Side-chain swaps in a minibinder for lumazine-binding protein

The target is lumazine-binding protein from Rhodobacterales.

Target sequence: MMKSVDQYSEIVATVRDYVEGMCNADAEKLRRVMHPKACSIGHFEGGLEWDDTEAFIAVVADMVENPDPDPWFRIKSIHMVGDMASVQIENYWLGMLFDDMLTLLKHNGAWMIVSKVFYQHPS

Starting binder: EESFNFTFDGDAVYIENDPSFQIKFRSREELEEFLEELEEGDGDDFSEEMIEILEFALELYEENLRRRR

Backbone model:
């Protein structure tokens, strides 16, 4: 399907797969939706994290003990221009609330996350 | 080939293709009522793509509501 609305649905599906992969330590799903050169950047527990995709996957694998089969997230905005998009979400990860600013690029026919900058909300 | 931006502020959604188009719905119910009026023929002035974009916004509302538990 080549309609413009299909692009937004594909973007949301990529974001959903990212949240599911992060909440369930699903490395294969994360590799499908995050570009290998993507970065996850932010302050976690007061310390700066600046991880490429494989480093991020390793952190997720180390920290997720209890998979969440229906993880919560909420879309706050979607902006798209051509083959570029940004999506802001709220989500819970390991019982902590985050805002993620996700930048996506359509590359080789697939919407992929190329950047995540996150904010950990105070408890 | 139109690009639309979606922004949620509380229960409201803003749908923009600035400078061509801006519309706000104050709630999911307001958007539903608008789409029902289009089905009754009041939306003959809206393109098929614009109607699909409004229907997608309703899907976003419904996903966000299901996830508020």
């Amino acid at each position: 399907m080549m309609k413009s609305v299909d692009q937004y649905s594909e973007i949301v599906a990529t974001v959903r797969d990212y949240v599911e992969g992060m909440c369930n330590a699903d490395a294969e799903k994360l590799r499908r939706v995050m570009h290998p050169k993507a970065c996850s950047i932010g302050h976690f527990e007061g310390g700066l994290e600046w991880d490429d995709t494989e480093a991020f996957i390793a952190v997720v694998a180390d920290m997720v003990e209890n998979p969440d089969p229906d993880p919560w997230f909420r879309i706050k905005s979607i902006h798209m221009v051509g083959d570029m998009a940004s999506v802001q979400i709220e989500n819970y990860w390991l019982g902590m609330l985050f805002d993620d600013m996700l930048t996506l690029l359509k590359h080789n026919g697939a919407w992929m996350i190329v950047s995540k900058v996150f904010y950990q909300h105070p408890s | 080939e139109e690009s639309f931006n979606f922004t949620f502020d509380g229960d409201a959604v803003y749908i923009e293709n600035d400078p061509s188009f801006q519309i706000k719905f104050r709630s999911r119910e307001e958007l539903e009522e608008f789409l029902e009026e289009l089905e009754e023929g009041d939306g003959d002035d809206f393109s098929e793509e614009m109607i699909e974009i409004l229907e997608f916004a309703l899907e976003l509302y419904e996903e966000n509501l299901r996830r508020r538990r």

All structures and binding effects described here are model predictions, not experimental findings.

1. Applied to the starting design, F4Y+L60I is predicted to favor binding. On the binder's first strand, Y4 keeps the backbone hydrogen bond to target Y8 and adds packing against it. On the second helix, I60 lies against target V12 and I75, whereas leucine met target I78. Binder F8 also reaches target I75. Fuller hydrophobic coverage may explain the gain, though neither swap is isolated. This design becomes the reference.

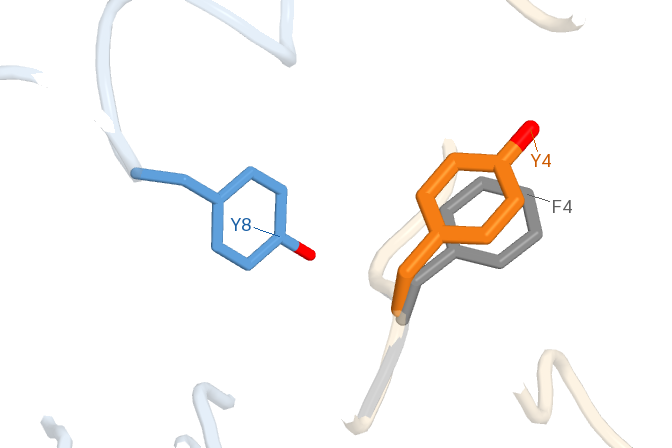
F4Y beside target Y8, with the old side chain gray, the new one orange and the target residue blue. Throughout, dashed lines are the polar contacts of just the one model drawn; the description keeps to bonds found in a majority of the models.

2. As far as predicted binding goes, E49K+E52D is detrimental. In the binder's second helix, K49 gives up glutamate's hydrogen bond and packing with target S4. The shorter D52 keeps the salt bridge to target K3 but no longer reaches target V5, suggesting that charge is only part of what these glutamates supply.

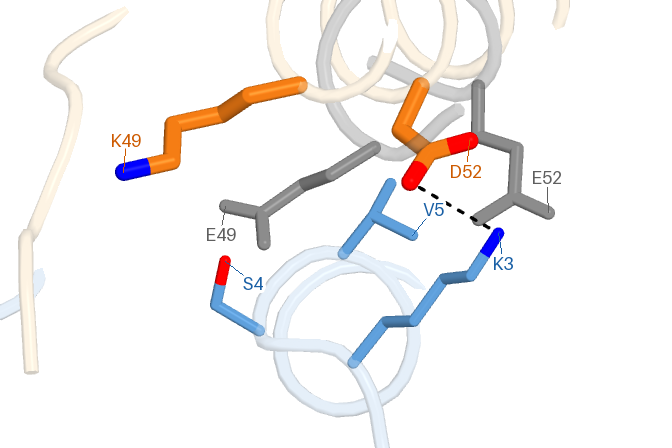
E49K+E52D with target K3, S4 and V5.

3. Grafting S3F+E49L+E52A onto the reference greatly loosens its modeled grip. Binder F3 rests on target M80, V81 and G82, which serine only grazed. However, binder L49 loses the hydrogen bond to target S4, and binder A52 the salt bridge to target K3. These losses, along with reduced packing elsewhere on the strand, plausibly outweigh anything the ring adds.

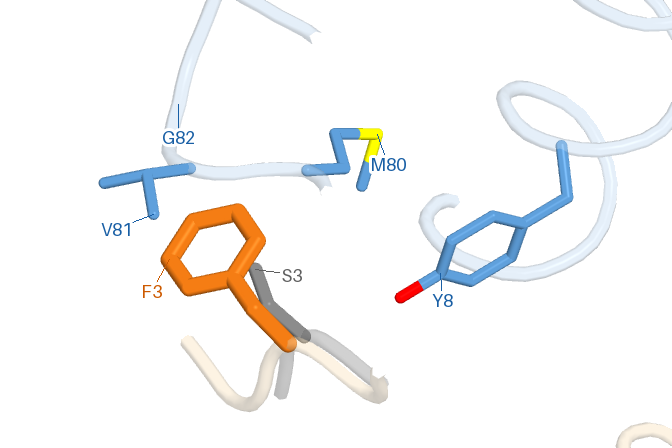
S3F with target Y8, M80, V81 and G82.

4. If I53V+F56W+R67H is made, the binder is expected to bind worse. Its smaller V53 withdraws from target V5 and Y8, while its larger W56 retains those partners but loses target V12 and I78. In the binder's tail, H67 lacks arginine's salt bridge to target D70. Added bulk at one helical position apparently fails to make up for trimming another.

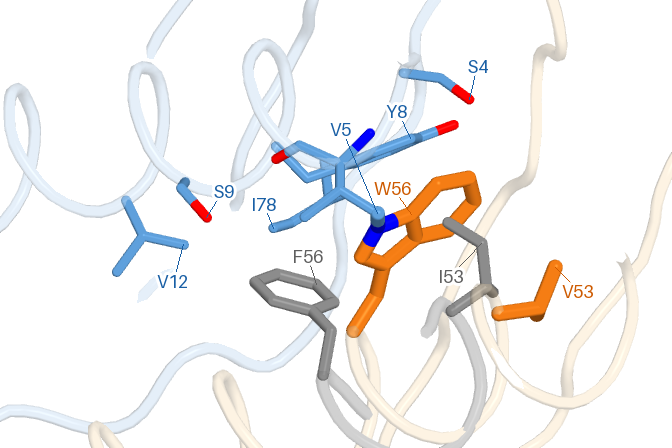
I53V+F56W facing target V5, Y8, V12 and I78.

5. The modeled complex suggests that F6W+N64D loosens binding sharply. In the reference, binder F6 sits against target Y8 and I78, and binder N64 hydrogen-bonds to the backbone of target I75. The variant cannot be placed reliably, so its contacts are unknown. Tryptophan may crowd the site, and aspartate lacks asparagine's hydrogen-bond donor.

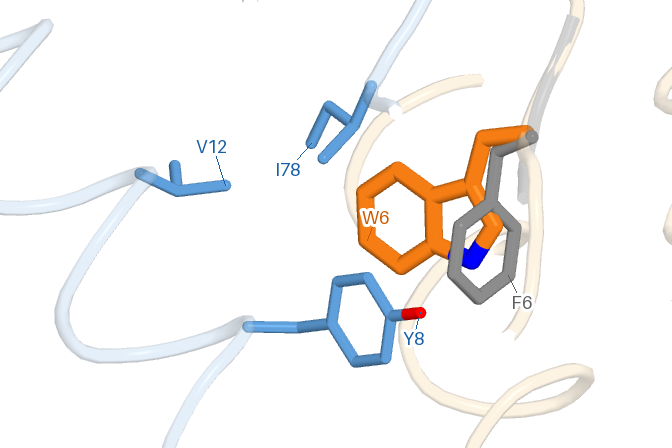
F6W with target Y8, V12 and I78.

6. With N5S+R67P, the binder is predicted to underperform the reference. Binder S5 stays against target H79 and adds a hydrogen bond to it. Binder P67 forfeits the salt bridge to target D70 and most contact with target W72, which binder R66 and R68 take up instead. These exchanges do not readily explain the decline.

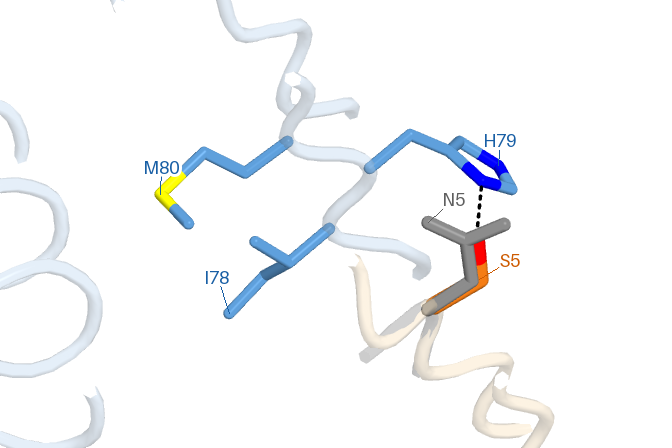
N5S beside target I78, H79 and M80.

7. Applied to the reference, E1L+F56L strongly disfavors predicted binding, and no dependable bound arrangement emerges. Binder E1 only skims target S4 in the reference, whereas binder F56 spans target V5, Y8, V12 and I78. Losing that broad aromatic surface is the likelier cause, although the swaps are not separated.

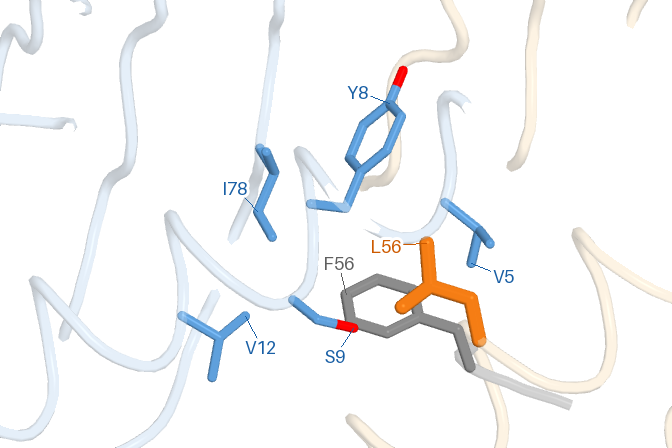
F56L among target V5, Y8, V12 and I78.

8. For computed binding, N5K+N64L is harmful. Binder K5 still touches target H79, and binder L64 still touches target R74, but leucine cannot form the side-chain hydrogen bond to the backbone of target I75. That loss may matter, as may the departure of binder R67 from target W72.

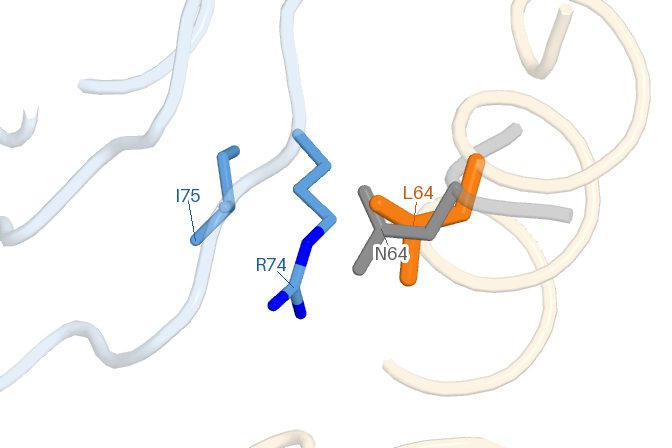
N64L next to target R74 and I75.

9. Introducing Y4M+F6V+I60L weakens the reference's predicted grip considerably. Binder M4 gains a backbone hydrogen bond with target M80. Binder V6 keeps its backbone pairing with target I78 but loses the ring's packing on target Y8 and I78, and binder L60 lets go of target V12. Strand pairing seems insufficient without side chains filling the space alongside it.

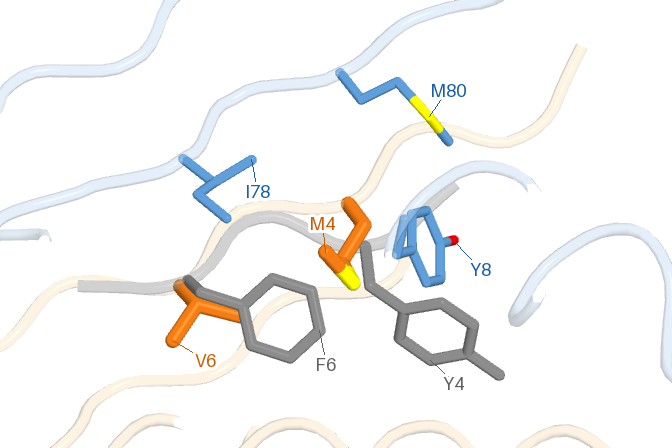
Y4M+F6V with target Y8, I78 and M80.

10. If N5D+R67P is made, the binder is expected to bind about equally well, so the reference stands. Binder D5 adds hydrogen bonds to target H79 and the backbone of target M80, while the tail rearranges as in step 6. The two variants differ only at position 5, so aspartate suits this background better than serine, perhaps through its charge or the backbone contact.

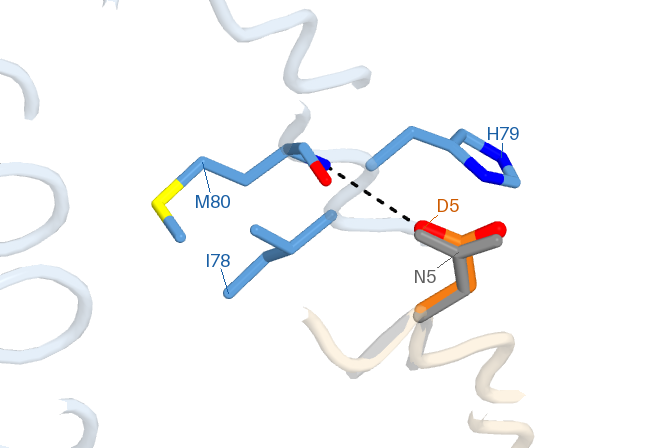
N5D beside target I78, H79 and M80.

11. Modeling suggests that N5S+R67Q+R69L loosens binding relative to the reference. Binder S5 again hydrogen-bonds to target H79, but binder Q67 loses arginine's hold on target D70 and W72. Binder position 69 makes no lasting contact before or after. No neighbor replaces the lost tail contacts, which may compound any cost of the serine.

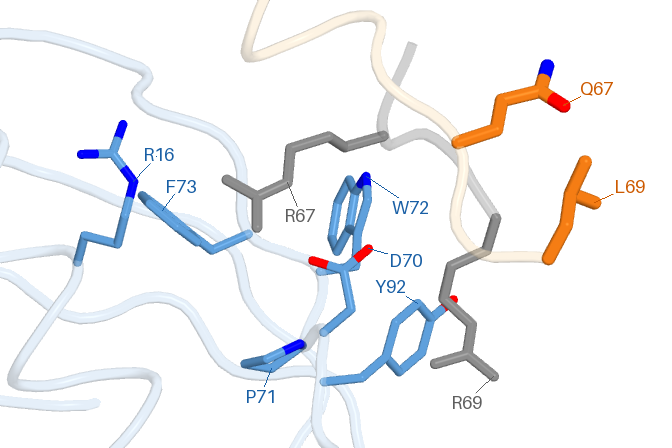
R67Q+R69L near target D70, W72 and Y92.

12. With I15V+R67P, the binder performs much like the reference in the model, and the swaps are not kept. Binder position 15, on the second strand, stays out of the interface. Proline again removes the salt bridge to target D70, but binder R66 hydrogen-bonds to target W72 and binder R68 settles against target W72 and Y92, possibly compensating.

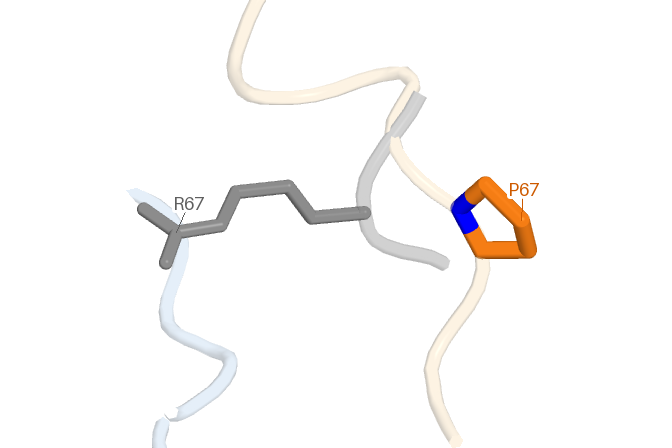
R67P with the old binder laid onto the new pose and no target residue near enough to draw.

13. Applied to the reference, N5A+I60M heavily disfavors modeled binding. Binder A5 still meets target H79, while binder M60 keeps target V12 but loses target I75. Branched isoleucine may fit here better than flexible methionine, but so modest a contact change does not fully explain so large a drop.

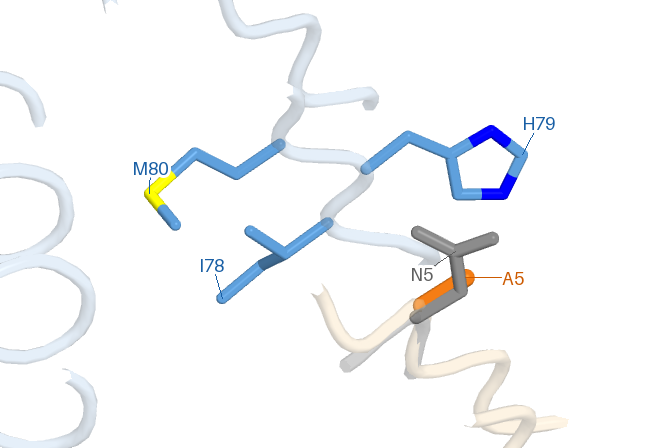
N5A beside target I78, H79 and M80.

14. As far as predicted binding goes, E2A+F6N is severely detrimental, and the model finds no convincing placement. In the reference, binder E2 has a backbone hydrogen bond with target S4, and binder F6 covers target Y8 and I78. A small polar amide is probably a poor match for that hydrophobic patch.

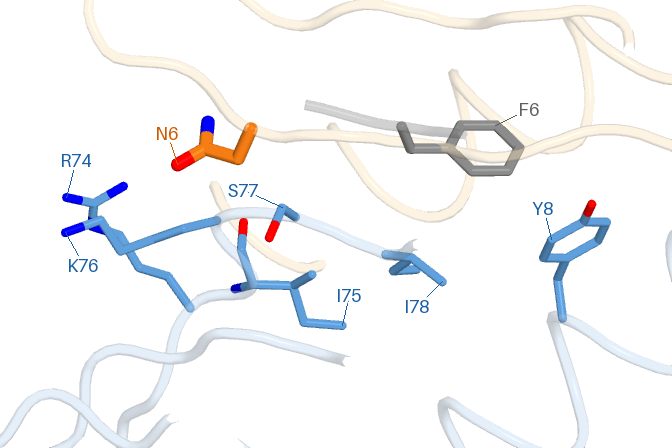
F6N, with the variant laid onto the earlier design's pose, near target Y8 and R74 through I78.

15. Grafting S3Y+E63F onto the reference improves its predicted grip. Binder Y3 covers target M80, V81 and G82, as phenylalanine did in step 3, but now binder E49 and E52 are retained. Binder F63 trades a salt bridge with target R16 for packing on target F73. Either ring could help by burying more surface, and both enter the new reference.

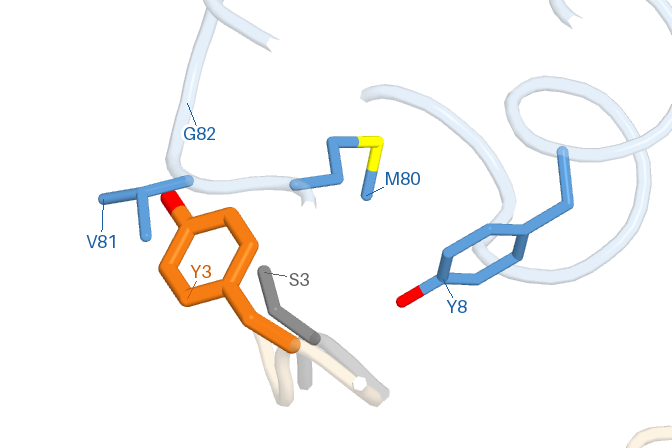
S3Y with target Y8, M80, V81 and G82.

16. If E16T+S20G+R67P is made, the binder is expected to bind better, and the swaps are kept. Binder positions 16 and 20, on the second and third strands, have no persistent target contact before or after. Binder position 67 only brushes target W72 in either form. The contacts do not explain the gain; a change in the binder's conformational preferences is one possibility.

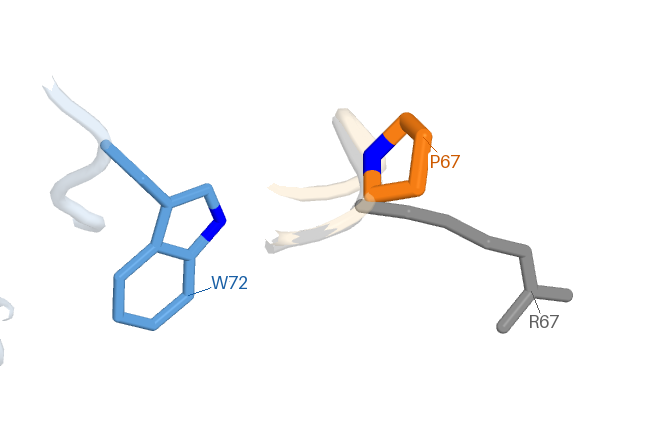
R67P beside target W72.

The best design carries S3Y+F4Y+E16T+S20G+L60I+E63F+R67P. It is predicted to bind far better than the start, with a confidently modeled interface.

Final binder: EEYYNFTFDGDAVYITNDPGFQIKFRSREELEEFLEELEEGDGDDFSEEMIEILEFALEIYEFNLRPRR

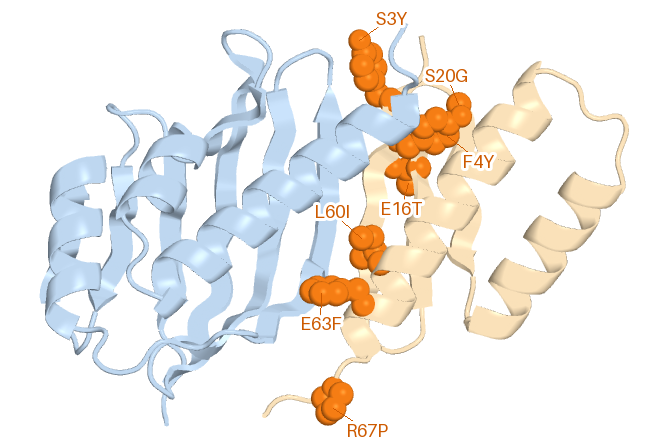
The final complex, with the target pale blue, the binder pale orange and side chains that differ from the start as orange spheres.

The predictions favor a binder whose first strand pairs with the target backbone at K76 and I78 while its second helix covers the adjoining hydrophobic surface. Binder F6 and F56 appear central, with phenylalanine rings against target Y8 and I78. Around them, the favored binder has isoleucines at 53 and 60 and aromatics at 3, 4 and 63, although these preferences come from combined swaps.

At the polar margins, the predictions favor binder N5, or possibly aspartate, beside target H79, and binder N64 against the backbone of target I75. They also favor keeping binder E49 and E52 near the target's N terminus. The binder's tail accepts proline at 67, with neighboring arginines engaging target D68, D70, W72 and Y92. The changes to avoid are those found in variants with weaker predicted binding: resizing the binder's central phenylalanines, replacing its interface isoleucines, removing its glutamates at 49 and 52, or giving up its amide at 64.